# Reading a helical binder's interface on a PE family protein

## How the starting design sits

The target is a PE family protein from Mycobacteroides abscessus, possibly one domain of it. The binder is a minibinder of 92 residues. Structures and outcomes here are all computed; nobody has measured them.

Target sequence: MATIALKPTEVNDAAKKLDELADRLEKLMVEEEPKLRVVASGRDEVSTHSASTMNQVGDSFKKASDKGVNELREIAAALRKHSAGLSAVAQELL

Starting design: NPPPPPEIAKALIKAFEEWKEVLEILKKILGVDEDILTKILILIDPIKEILKFLKELLEKAGGKEDVEEVEKFLEKLEKFEEEAEEKKKKLK

This is the structural model for those sequences.
Amino acid sequence: MATIALKPTEVNDAAKKLDELADRLEKLMVEEEPKLRVVASGRDEVSTHSASTMNQVGDSFKKASDKGVNELREIAAALRKHSAGLSAVAQELL
Amino acid sequence: NPPPPPEIAKALIKAFEEWKEVLEILKKILGVDEDILTKILILIDPIKEILKFLKELLEKAGGKEDVEEVEKFLEKLEKFEEEAEEKKKKLK
Repeated sequence: MATIALKPTEVNDAAKKLDELADRLEKLMVEEEPKLRVVASGRDEVSTHSASTMNQVGDSFKKASDKGVNELREIAAALRKHSAGLSAVAQELL
Repeated sequence: NPPPPPEIAKALIKAFEEWKEVLEILKKILGVDEDILTKILILIDPIKEILKFLKELLEKAGGKEDVEEVEKFLEKLEKFEEEAEEKKKKLK
């Protein structure tokens, strides 16, 4: 069921929840990303290429996760800016 | 490529649950303003990349039920992306 408009308190609550989720996801990445890294099992070209390929996949995952976390925080900041604007206008009308 | 250790799969499933909560919040704020809508659309791409990566790891680990859950969520995310894109077109 869609809501056409959110109250300022609902907007601030969403911002808080997104920041909390960003923090939890960042912590998970700090703790878990190193476990995805692989060290080459030998010095031959096949072993070195396989480890490099796996580490590139891990780097891509980390990059996407970092971008996602950053964007979550940008959305939370934008929500707070939106809510602050609504509160300022309402206060001036009183 | 060897399957990931079970502990890594569990940690990534936990990350998946967090991203599911994110989507529920994005649905609530989709209509707040055009700037928020644009930022939501920017966020969807890295979420899809993360989930496709998680799906690949889970497939190698043999977690069929978890793979199906990730696939269902990817479908929901793509439908949400289409809704957001249509809403953005109507704002312009």

The binder lays two helices, joined by a short loop, against a mostly helical target surface. On helix 1, the binder's W19 rests on the target's L25, G68 and L72, while I25 meets A14, K17 and L18. E18 and E21 each form a salt bridge with the target's R24. In the loop, D33 hydrogen-bonds to H82. On helix 2, L43 covers G68, E71, L72 and I75, and I50 reaches F61, A64 and S65. The interface is thus a greasy strip with charged pairs beside it.

Each design below changes the parent, meaning the best design so far. The starting design is the first parent.

## The central patch around G68 and L72

L43 sits mid-helix 2, over the target's central patch. What happens if this leucine becomes a much larger aromatic, L43W?

The swap is disfavored by the calculation, and the parent stays. W43 still touches G68, E71 and L72 but loses I75. Elsewhere, L26 gains L18 while E18 no longer rests against R24. Perhaps the bulky ring fits less well in a space that leucine already fills.

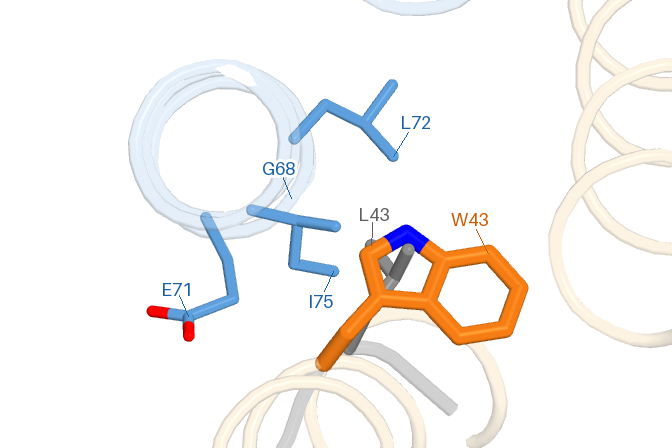
L43W, with the old side chain in gray, the new one in orange and the target's G68, E71, L72 and I75 in blue. Dashes in these pictures mark polar contacts in a single prediction; the discussion ignores those that don't recur across predictions.

Across from it, on helix 1, W19 covers the same patch. Does a smaller aromatic, W19F, serve as well?

By the model, this design is far less likely to bind, so the parent is kept. W19 spans L25, G68 and L72; F19 holds only L25. E18 also loses its contact with L25. The likely reason is size: phenylalanine is aromatic too, but covers less surface.

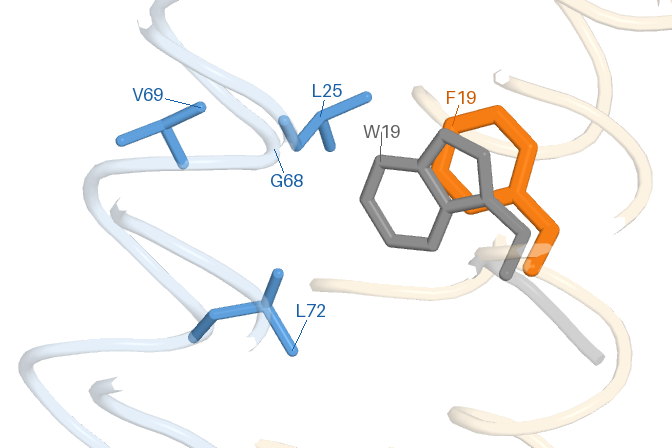
W19F beside the target's L25, G68, V69 and L72.

Now take three swaps at once: A11R near the start of helix 1, I25A near its end, and I40L on helix 2. How does the combination fare?

It is predicted to impair binding badly, and the parent stands. In the parent, A11 lies against E32, I25 fills a spot by A14, K17 and L18, and I40 only grazes I75. The model settles on no reliable placement for the new side chains, so their contacts cannot be read. Cutting I25 down to alanine removes greasy surface, which may contribute, but the three swaps cannot be separated.

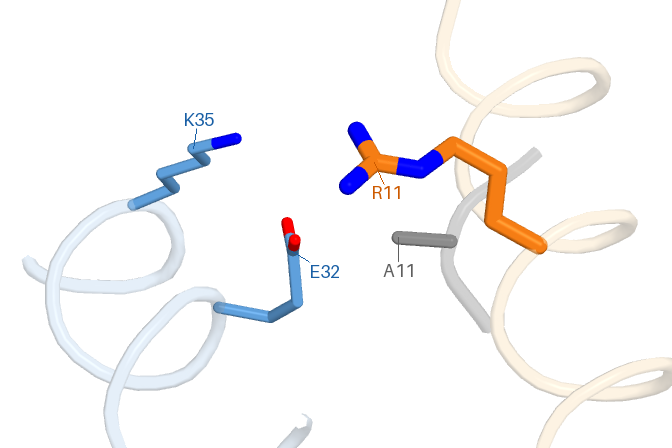
A11R, with the variant laid onto the earlier design's pose, near the target's E32 and K35.

Return to W19. What if the side chain becomes small and polar, W19S?

The calculation disfavors this one too, and the parent is unchanged. S19 makes no lasting contact with the target, so L25, G68 and L72 all lose their partner. Both replacements at this position give up G68 and L72, which suggests that the broad nonpolar surface matters. The contacts do not explain why phenylalanine fares even worse than serine.

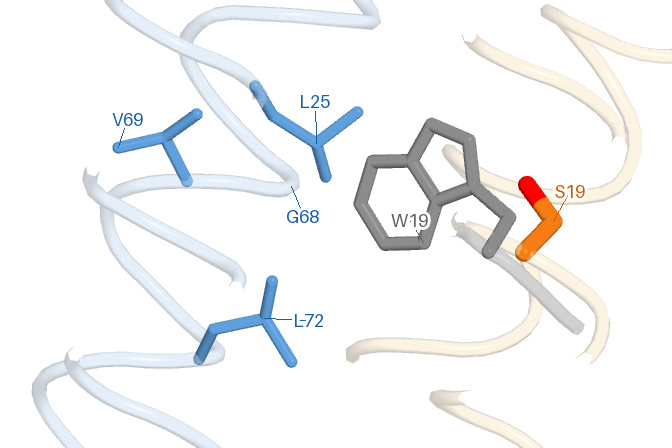
W19S beside the target's L25, G68, V69 and L72.

## The end of helix 2 and the start of helix 1

K60 lies at the far end of helix 2, with no lasting contact to the target. What does an aromatic side chain do there, in K60Y?

This design is predicted to improve binding, and it becomes the new parent. Y60 settles against the target's V38 and M54. Nearby, L54 and L57 both pick up F61, and L57 also reaches M54, while P46 loses G68. A reasonable inference is that a large, mostly nonpolar ring suits V38 and M54 better than a charged lysine.

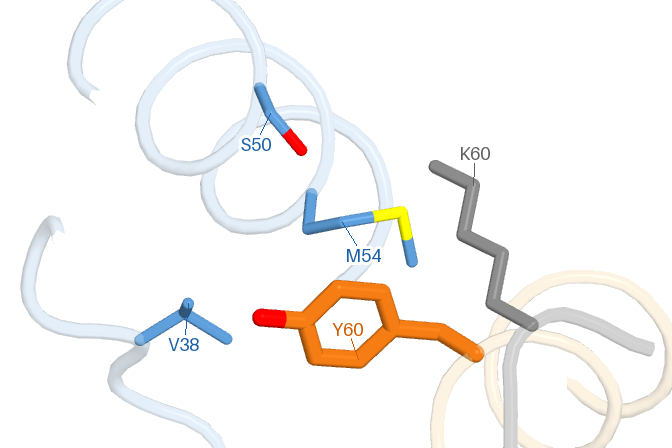
K60Y, with the old binder laid onto the new pose, near the target's V38, S50 and M54.

From this parent, consider K28R at the end of helix 1 together with I40V and L43V on helix 2. Do these conservative swaps shift the balance?

The model sees about equal binding, so the parent is retained. R28 gains a salt bridge with the target's D13 but, like K28, stays close to the positive K17. V40 still only grazes I75. V43 keeps E71 and I75 but gives up G68 and L72, as expected of a shorter side chain. I25 gains A14 and P46 gains G68. Gains and losses may offset each other, though the combination cannot show which matter.

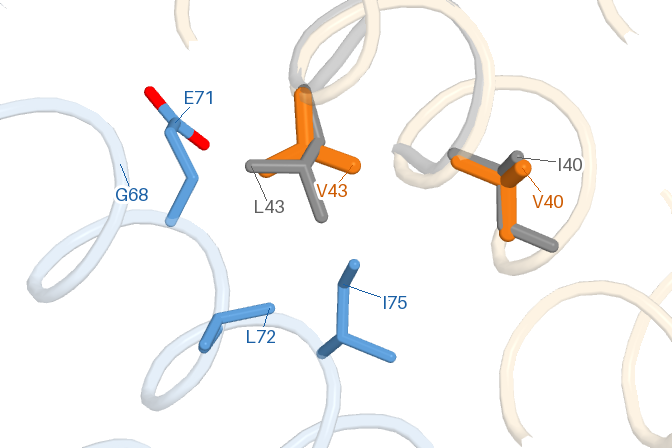
L43V and I40V near the target's G68, E71, L72 and I75.

At the binder's other end, three swaps come together: P2N in the leading loop, E7R at the start of helix 1, and A15E one turn before W19. What is the result?

The design is less likely to bind, by the model, and the parent stays. P2 loses its contact with S41. E7 rests on K35, whereas R7 puts a second positive charge beside it. E15 does form a salt bridge with R24, yet A11 loses E32, K14 loses L28 and E18 loses L25. Like charges at position 7 could hurt, but nothing here isolates that swap from the other two.

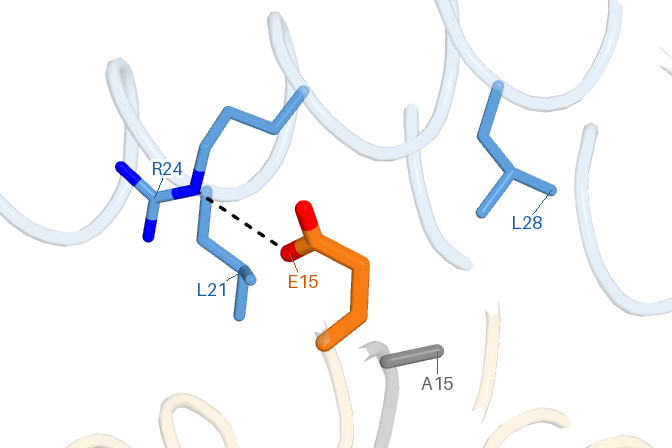
A15E, with the old binder laid onto the new pose, near the target's L21, R24 and L28.

## The loop and the middle of helix 1

Next come D33P in the loop between the helices, P46I on helix 2, and G63R in the loop beyond helix 2. What do they do together?

Together they are favored by the calculation, and this design becomes the parent. P33 gives up D33's hydrogen bond to H82 but still touches that residue. I46 keeps K67 and adds E71, perhaps because isoleucine is the longer nonpolar side chain. R63, like G63, has no lasting contact. I36 gains H82 and E49 gains A64, while V32 loses both L79 and H82. The credit belongs to the set, not to any one swap.

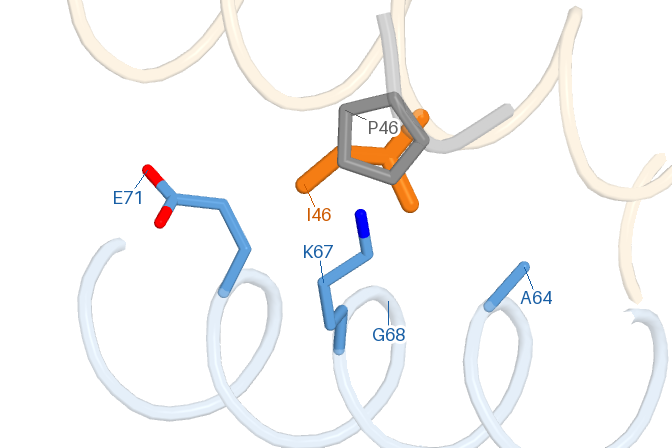
P46I near the target's A64, K67, G68 and E71.

A15 sits on helix 1, just grazing L25, L28 and F61. What does A15E do by itself?

It is expected to hurt, and the parent is kept. E15 gains a salt bridge with R24, but the binder shifts: E7 loses K35, A11 trades E32 for L28, and K14 loses L28. In the parent, E18 and E21 already pair with R24, so a third acid may add little while placing charge near greasy neighbors.

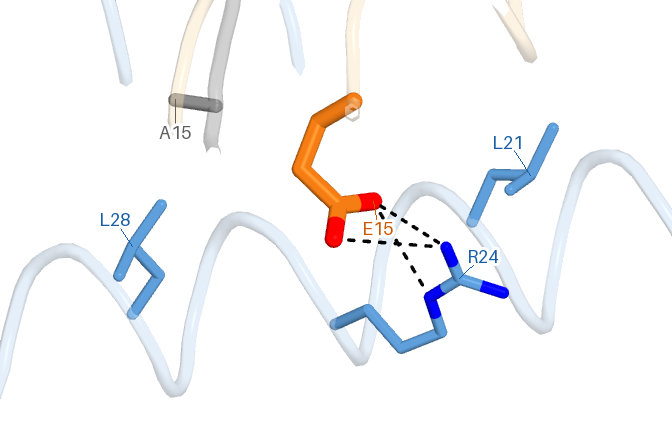
A15E, with the old binder laid onto the new pose, near the target's L21, R24 and L28.

Suppose A15E is joined by E34I, at the start of helix 2, and L57M, near its end. Does the company change the answer?

By the model, this design is far less likely to bind, and the parent remains. E15 again pairs with R24, and again E7 loses K35 and K14 loses L28. I34, like E34, finds no lasting contact. M57 keeps F61 and gains L36 and M54, but drops V57 and G58. A15E alone is already disfavored; the contacts do not show why this set falls further.

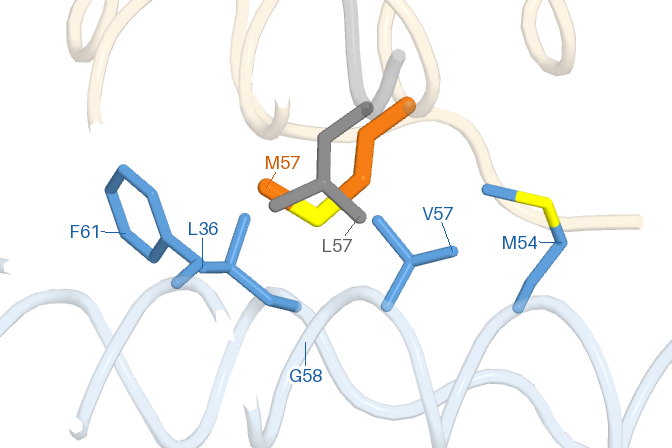
L57M near the target's L36, M54, V57, G58 and F61.

## The second half of helix 2, and both helices together

F53 lies on helix 2 against V57, S60, F61 and A64. Can a long, charged side chain replace it, as in F53K?

The calculation barely separates this design from its parent, which therefore stays. K53 holds on to S60 and F61 but loses V57 and A64. K14 gains a salt bridge with E32, and L57 gains M54. Lysine's long carbon chain can still make nonpolar contact, which may be why so little changes.

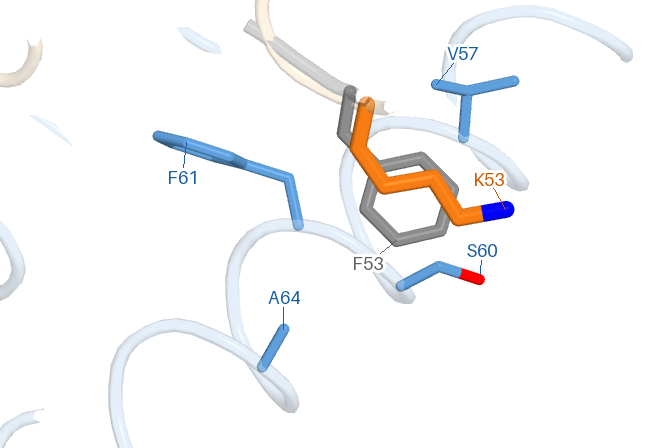
F53K near the target's V57, S60, F61 and A64.

One turn earlier, I50 meets F61, A64 and S65. What does the more flexible methionine do in I50M?

No real change is predicted, and the parent carries on. M50 touches the same three target residues. Around it, L12 gains L36 and K14 gains a salt bridge with E32, while E18 loses its packing on R24, and E49 and F53 both lose A64. One nonpolar side chain of similar size seems to stand in for another.

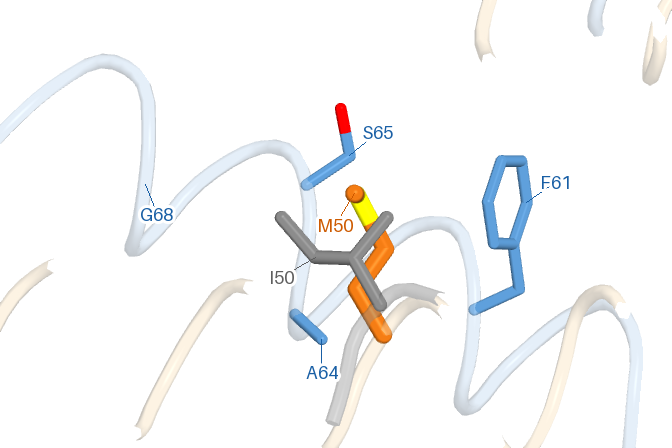
I50M near the target's F61, A64, S65 and G68.

Now combine W19F and K28H on helix 1 with Y60S at the end of helix 2. How does this design compare?

It is predicted to impair binding, so the parent holds. F19 again keeps only L25 of tryptophan's three partners. H28 merely grazes L6, and S60 loses both V38 and M54. I46 gains G68, but L43 loses it. Less aromatic surface at 19 and 60 fits the result, although the combination does not divide the blame.

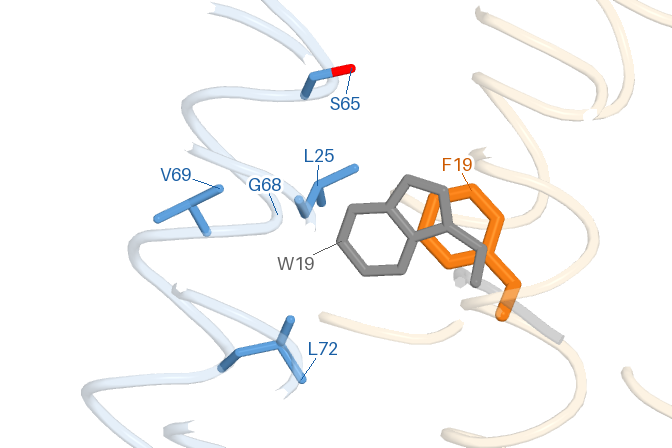
W19F near the target's L25, S65, G68, V69 and L72.

L57 touches V57, G58 and F61. What happens when L57M is made alone?

The model rates the two designs about level, and the parent stays. M57 keeps all three contacts, and K14 gains a salt bridge with E32. Both side chains are nonpolar and of similar size, which probably explains the small effect.

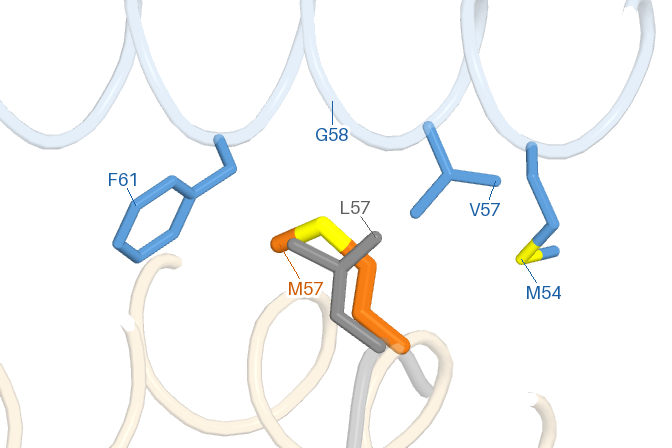
L57M near the target's M54, V57, G58 and F61.

What if L57M is accompanied by I8K, at the start of helix 1, and Y60F?

Binding is predicted to be much the same, so the parent is not replaced. K8 moves from K35 to L36, M57 keeps V57 and F61 but not G58, and F60 keeps both V38 and M54. Tyrosine's hydroxyl therefore does not appear essential for those two contacts, though any small effect of one swap could be hidden by the others.

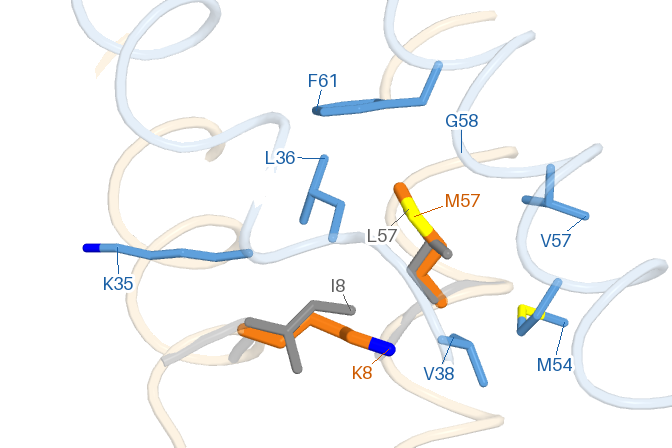
L57M and I8K near the target's K35, L36, V38, M54, V57, G58 and F61.

Consider E7K at the start of helix 1 with I46V and F53L on helix 2. Is anything gained or lost?

Neither, to any clear degree, by the model; the parent remains. K7 still touches K35 but loses E7's salt bridge with it. V46 keeps K67 and loses E71, and L53 keeps S60 and F61 but not V57 or A64. E49 also loses its salt bridge with K67. The contacts alone would suggest a loss, and they do not explain why the outcome holds level.

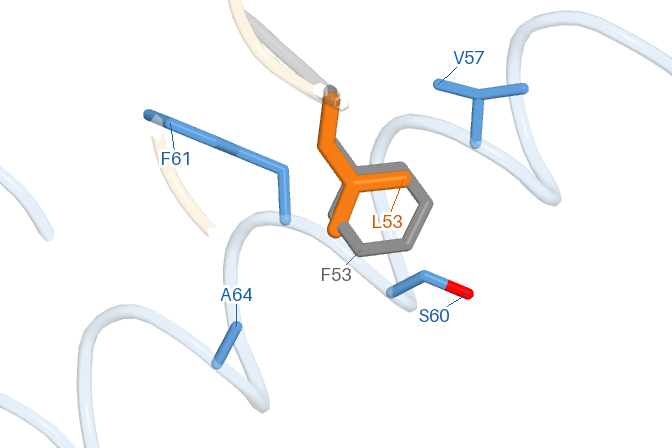
F53L near the target's V57, S60, F61 and A64.

Finally for this region, take V22L and K28Y on helix 1 with I50Q on helix 2. What does the set do?

It is disfavored by the calculation, and the parent stands. L22 keeps V22's contacts with L21 and L72, and Y28 only grazes L6. Q50 gains a hydrogen bond to S65 but loses its packing on F61 and A64. Putting a polar side chain against this greasy surface may be costly, but the swap is not tested alone.

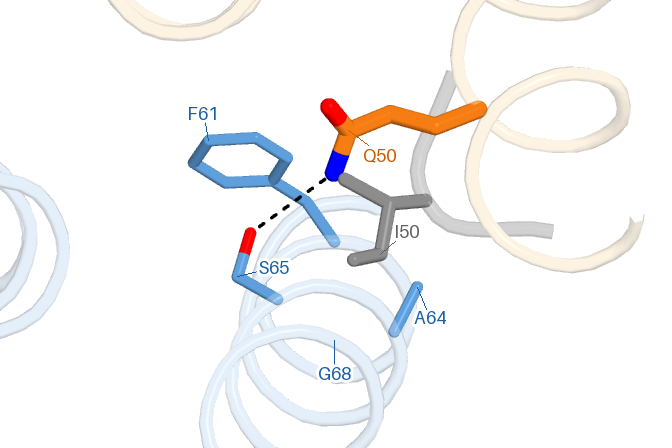
I50Q near the target's F61, A64, S65 and G68.

## The whole complex

The best design is the parent still standing: the starting design with K60Y, D33P, P46I and G63R. It is predicted to bind far better than the starting design. K60Y is favored alone; the other three are favored only as a set.

Final design: NPPPPPEIAKALIKAFEEWKEVLEILKKILGVPEDILTKILILIDIIKEILKFLKELLEYAGRKEDVEEVEKFLEKLEKFEEEAEEKKKKLK

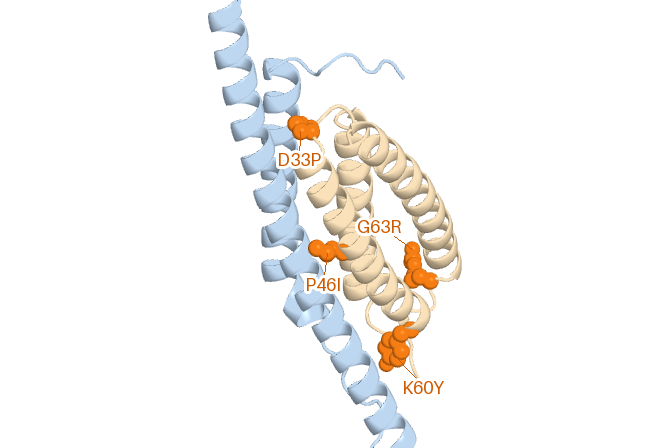
The whole final complex, with the target in pale blue, the binder in pale orange and the side chains that differ from the start as orange spheres.

## What this target wants from a binder

The predictions favor a broad nonpolar strip along both helices. At the center, W19 covers the target's L25, G68 and L72. Keep the tryptophan: phenylalanine and serine are both disfavored there when tried alone. Opposite it, position 43 favors leucine over tryptophan, while valine appears only in a combination that comes out level.

At the end of helix 2, position 60 favors an aromatic side chain against V38 and M54. Tyrosine clearly beats lysine, and phenylalanine appears in a set that holds level. Serine appears only in a disfavored set, so its own cost is uncertain.

Between these points, positions 50, 53 and 57 meet the surface around F61. They are more forgiving: I50M, F53K and L57M each change little alone. Glutamine at 50 is a doubtful choice, seen only in a disfavored set.

For charge, the modelled interface pairs the binder's E18 and E21 with the target's R24. Adding a third acid through A15E is disfavored even though it forms a salt bridge, so position 15 is better left small and uncharged. A new charged pair is not a gain by itself if other contacts are disturbed. At position 7, glutamate can pair with K35, but lysine is tolerated in one set, so that pair does not look decisive.

Proline at 33 and isoleucine at 46 are worth keeping with arginine at 63, as their shared gain cannot be divided. Avoid combining A11R, I25A and I40L, a strongly disfavored set whose single worst member is unknown.